Biochemist: What surface of the target does this binder cover?

Structural biologist: A patch made mostly of strands and loops on Drosophila SAP18, a histone deacetylase complex subunit. The structures are computed, so every effect on binding is a prediction rather than a measurement.

Biochemist: The target sequence is: MANVESMIVEEKTQVKQIDREKTCPMLLRVFCSTGRHHSVSEYMFGNVPTNELQIYTWQDATLHELTSLVRDVNPDTRKKGTYFDFAVVYPNFRSNHFQMREIGVTCTGQKGIDDNKTLAQAKFSIGDFLDISITPPNRLPPTARRQRPY

The 91-residue minibinder, our first reference, starts as: SRKLRFFKFVGTQLQFQMQVMVAHMKNPAVRKELERLAAEAERLLGQGDIKGFAKVMKKANAIIGAQGDRAFDPDRREVQERLDRFQAKAN

What do the binder changes K3Q and Q17H do?

Structural biologist: Both lie in helix 1, with unknown contacts because the starting design has no reliable placement on SAP18. The mutant scores below the reference. It cannot be placed either, so no contact explains the drop.

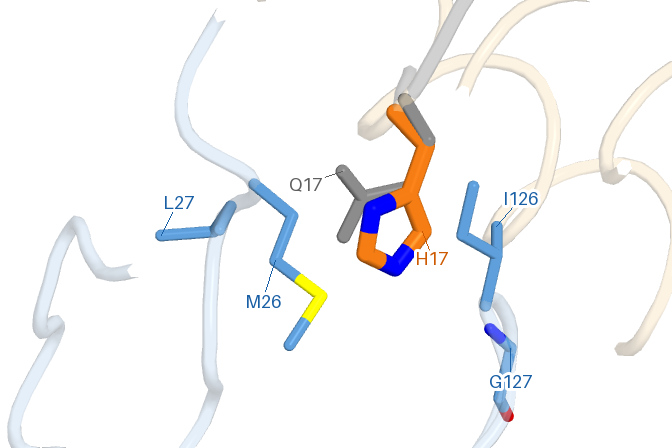
Q17H is shown with the old side chain gray, the new one orange, and target M26, L27, I126 and G127 blue. In every panel, a dashed line is a polar contact in that particular model; the text follows the consensus of the predictions, so the two can differ.

Biochemist: What about V20I in helix 1 with L83Y in helix 4?

Structural biologist: Neither original residue has an assignable partner. This pair scores about level with the reference, which stays. The larger side chains leave the placement uncertain.

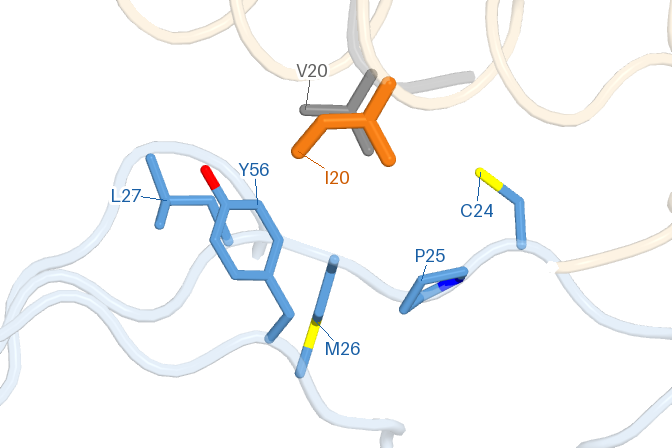
V20I appears beside target P25, L27 and Y56.

Biochemist: And R5W with F6V?

Structural biologist: These helix 1 neighbors also lack dependable contacts. Adding one aromatic ring and removing another scores below the reference, with no trustworthy complex to show why.

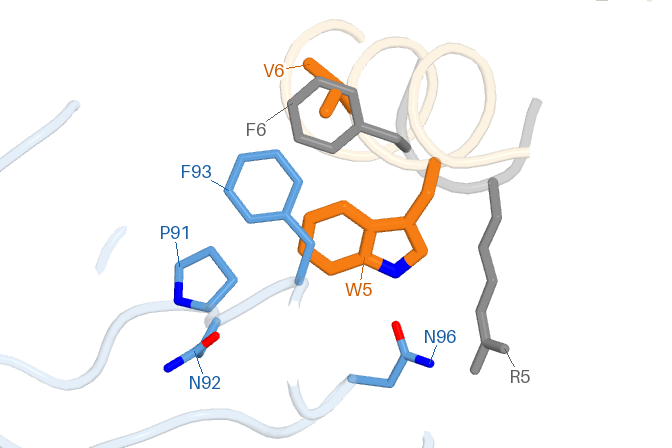
R5W and F6V are drawn near target P91, F93 and N96, with the old binder overlaid on the new pose.

Biochemist: How do Q17V, V20F and F72Q fare?

Structural biologist: The first two sit in helix 1 and the third in helix 4, all without known partners. Together they score below the reference. The binding mode remains unresolved, as does the cause.

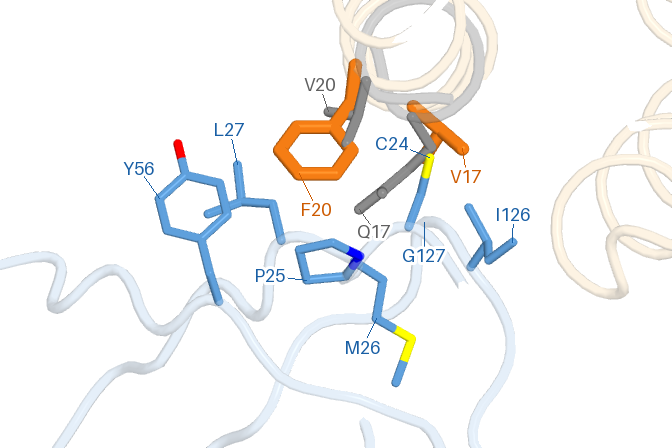
Q17V and V20F are shown with target P25, L27, Y56 and I126.

Biochemist: What happens with R2E and F9M?

Structural biologist: Both are in helix 1, where the old contacts are undefined. The mutant scores far above the reference and replaces it. The binder now has a credible placement, with E2 against target F45 and M9 among target Y43, G46, F98 and F129. Flexible methionine may fit that aromatic cluster better than a rigid ring, though the charge reversal could also contribute.

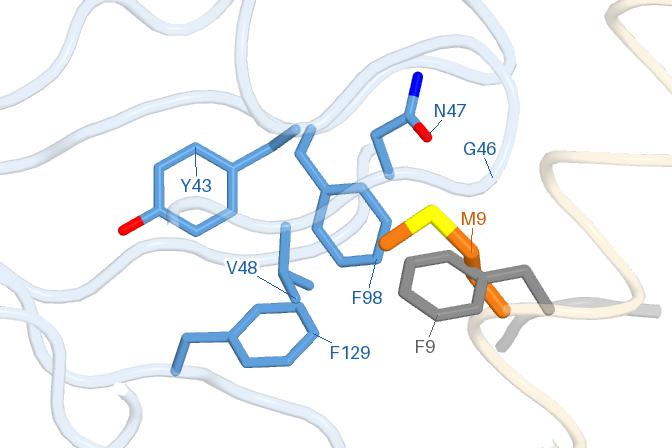
F9M appears among target Y43, G46, F98 and F129.

Biochemist: On that background, what about D69W, R70G and F72V?

Structural biologist: Binder D69, in a loop, grazes target K22. In helix 4, R70 lies near that same positive charge, and F72 rests on target C24. The result scores far below the reference and loses its defined placement. Glycine may destabilize the helix, or the lost ring or added tryptophan may matter; the effects cannot be separated.

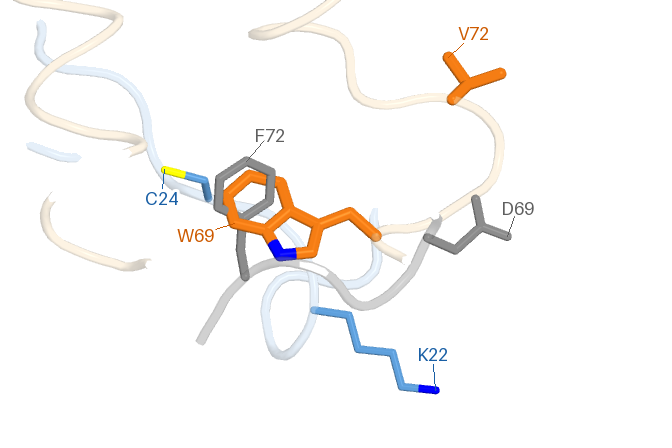
D69W and F72V are drawn with target K22 and C24.

Biochemist: And R5Q, R70Q and Q80S?

Structural biologist: R5 leans on target F45, R70 is near target K22, and Q80 in helix 4 hydrogen-bonds to target Q54 and Y56. The mutant scores roughly level and is not kept. The binder shifts: Q5 still meets target F45, Q70 brushes target K22, and S80 has no lasting partner. Either the Q80 bonds add little, or reduced repulsion and new contacts offset their loss.

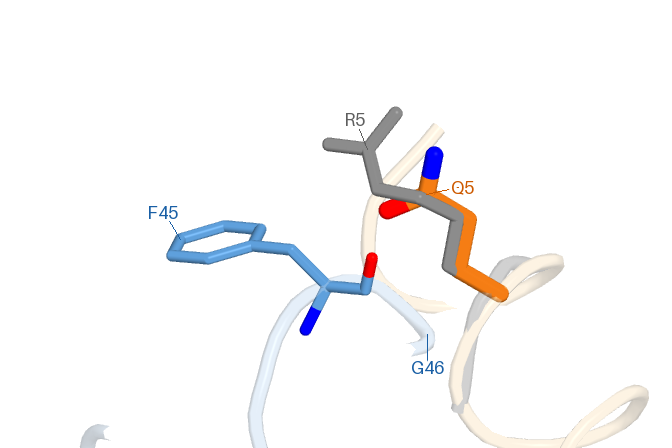
R5Q is shown beside target F45 and G46.

Biochemist: What do R5K and Q17N give?

Structural biologist: R5 contacts target F45. Q17 hydrogen-bonds to the target backbone at P25 and L27 and lies against target M26 and I126. The pair scores about even with the reference, which stands. K5 retains its partner, while the shorter N17 keeps only target I126, suggesting those backbone bonds are dispensable here.

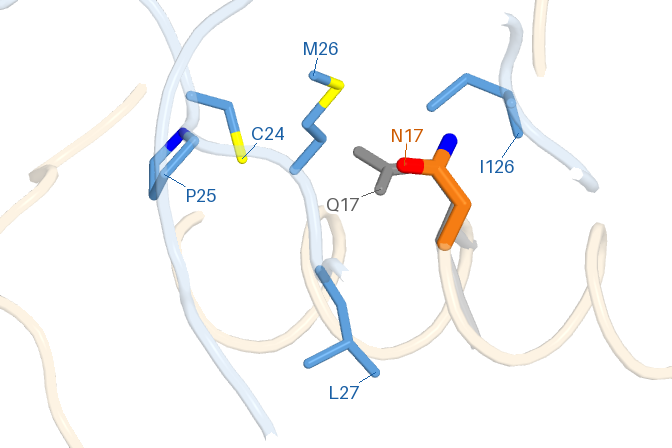
Q17N appears with target P25, M26, L27 and I126.

Biochemist: How about M9L, Q13Y and Q80L?

Structural biologist: M9 occupies the aromatic cluster, and Q80 bonds to target Q54 and Y56. Q13, in helix 1, hydrogen-bonds to target R29 and the D128 backbone while touching target G127 and F129. This mutant scores far below the reference and can no longer be placed reliably. Tyrosine may be too large for the polar site of Q13, although either leucine could share the blame.

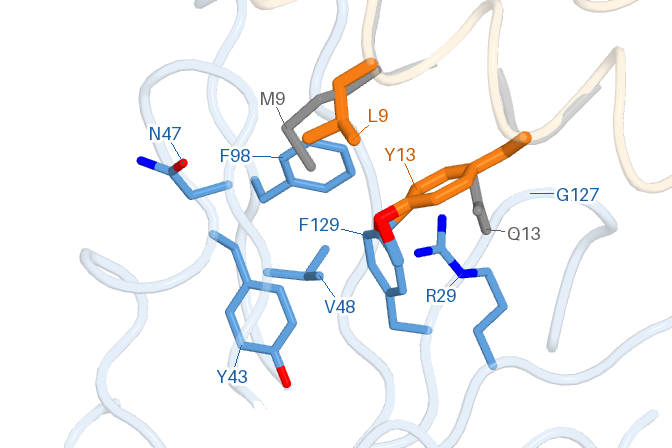
M9L and Q13Y are drawn with target R29, Y43, F98 and F129.

Biochemist: What does A71M do alone?

Structural biologist: A71, in helix 4, makes no consistent contact with SAP18. Methionine scores far above the reference and is carried forward. It lies against target T23 and C24, and its backbone hydrogen-bonds to that of C24. The binder shifts, bringing P74 onto target T23 and D75 onto target I126 while giving up the Q80 bonds. The longer side chain probably helps anchor this target loop.

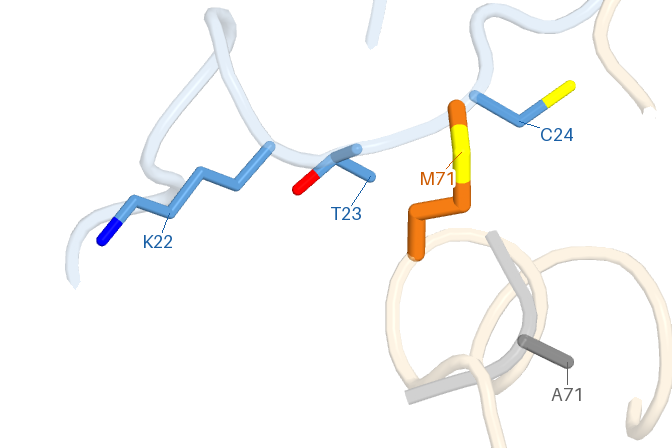
A71M is shown near target K22, T23 and C24, with the old binder overlaid on the new pose.

Biochemist: And M21F?

Structural biologist: M21 reaches target C24 from helix 1. Phenylalanine scores on a par with the reference, so methionine stays. The ring meets the same cysteine, suggesting that either hydrophobic shape serves.

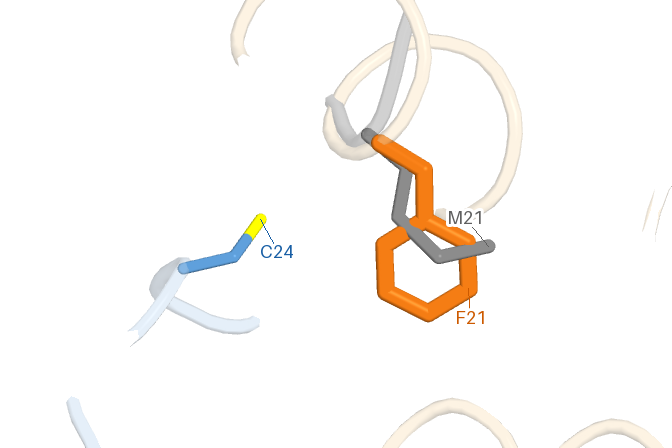
M21F appears next to target C24.

Biochemist: What about L14Q with E78Q?

Structural biologist: L14, in helix 1, only skims target I126. E78, in helix 4, rests on that isoleucine and hydrogen-bonds to its backbone and to target Q59. The pair scores far below the reference. The binder moves, Q78 has no stable partner, and Q14 bonds to the target backbone at M7 and I8. Losing the carboxylate, a good hydrogen-bond acceptor, may release helix 4, or a polar residue at 14 may favor the other placement.

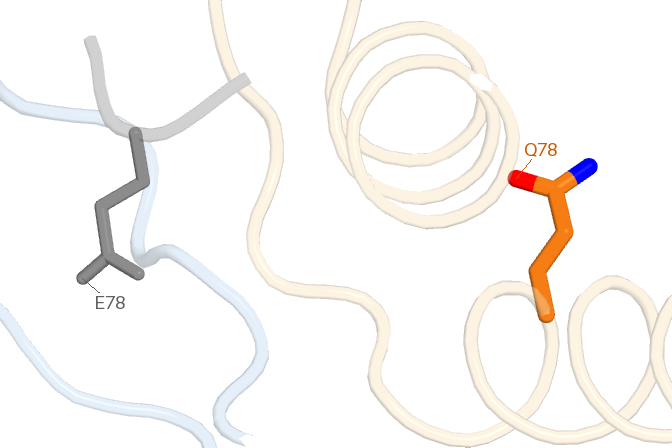
E78Q is shown with the old binder overlaid on the new pose and no target residue near enough to draw.

Biochemist: How does Q17Y fare?

Structural biologist: Q17 bonds to the backbone of target P25 and L27, alongside target M26 and I126. Tyrosine scores far below the reference. Yet it touches target M26, L27, I126 and G127, with bonds to the L27 and G127 backbone, so its own contacts do not explain the drop. The ring may disturb how helix 1 sits, since binder V10 loses target P91.

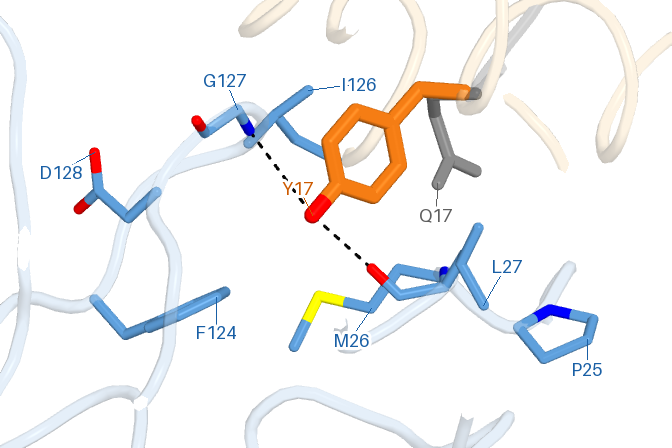
Q17Y is drawn among target M26, L27, I126 and G127.

Biochemist: And F7L, F16L and K89A together?

Structural biologist: F7 in helix 1 and K89 in helix 4 both contact target F93, while F16 in helix 1 covers target L27 and R29. The mutant scores slightly above the reference and takes its place. L16 and A89 keep those partners, and L7 only grazes target F93. Smaller side chains seem sufficient, but the contacts offer no clear reason for the gain.

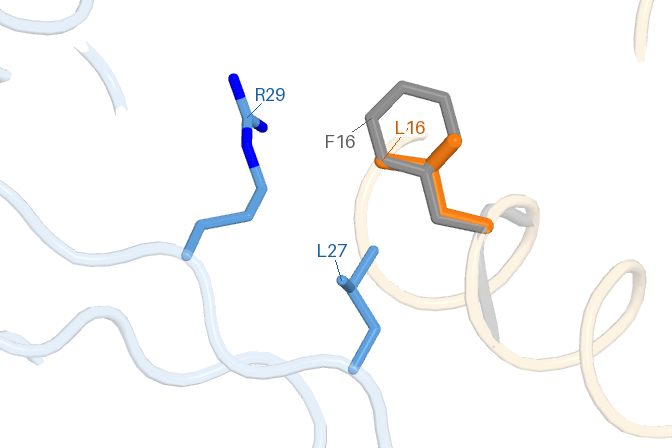
F16L appears beside target L27 and R29.

Biochemist: What does D75S do?

Structural biologist: D75, in helix 4, sits against target I126. Serine scores about level with the reference and is not adopted. It lightly touches target C24, P25 and I126, so the charge appears unnecessary.

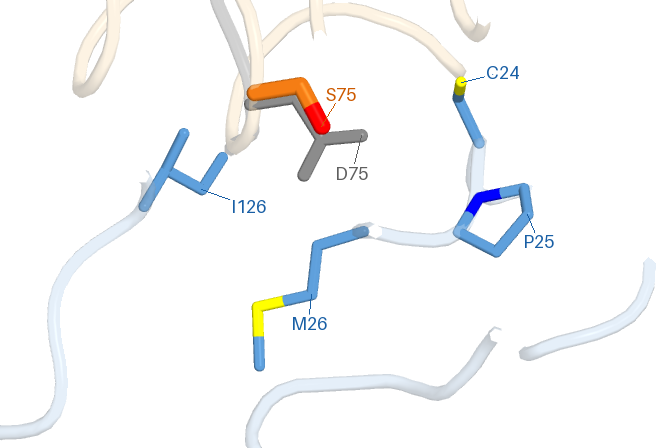
D75S is shown with target C24, P25, M26 and I126.

Biochemist: Which design is best overall?

Structural biologist: The one carrying R2E, F7L, F9M, F16L, A71M and K89A, which scores far above the start and has a confidently predicted interface: SEKLRFLKMVGTQLQLQMQVMVAHMKNPAVRKELERLAAEAERLLGQGDIKGFAKVMKKANAIIGAQGDRMFDPDRREVQERLDRFQAAAN

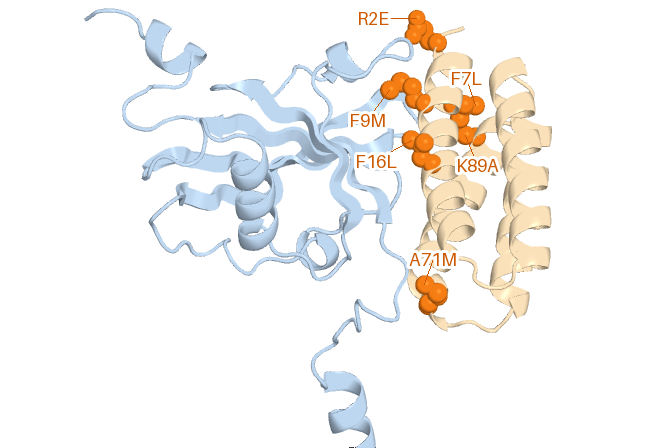
The whole final complex has the target pale blue, the binder pale orange, and side chains that differ from the start as orange spheres.

Biochemist: So what does SAP18 want from a binder?

Structural biologist: The predictions favor two helices combining hydrophobic anchors with a few polar contacts. On helix 1, they favor methionine at 9 against target Y43, G46 and F98, although its benefit is seen only together with E2. Binder F6 and V10 cover target F93 and F98, and leucine suffices at 16. Glutamine at 13 bonds to target R29, and a modest amide at 17 suits the site beside target I126.

On helix 4, the clearest preference is methionine over alanine at 71, against target T23 and C24. Binder E78 bonds to target Q59 and the I126 backbone, and R82 forms a salt bridge with target D128, though no mutant tests it. Binder positions 21 and 75 tolerate the alternatives tried.

The predictions argue most directly against tyrosine at 17. They also suggest caution with a large ring at 13, a polar residue at 14, removing the ring at 72 or neutralizing 78, though each of those scores below the reference only in company with other changes.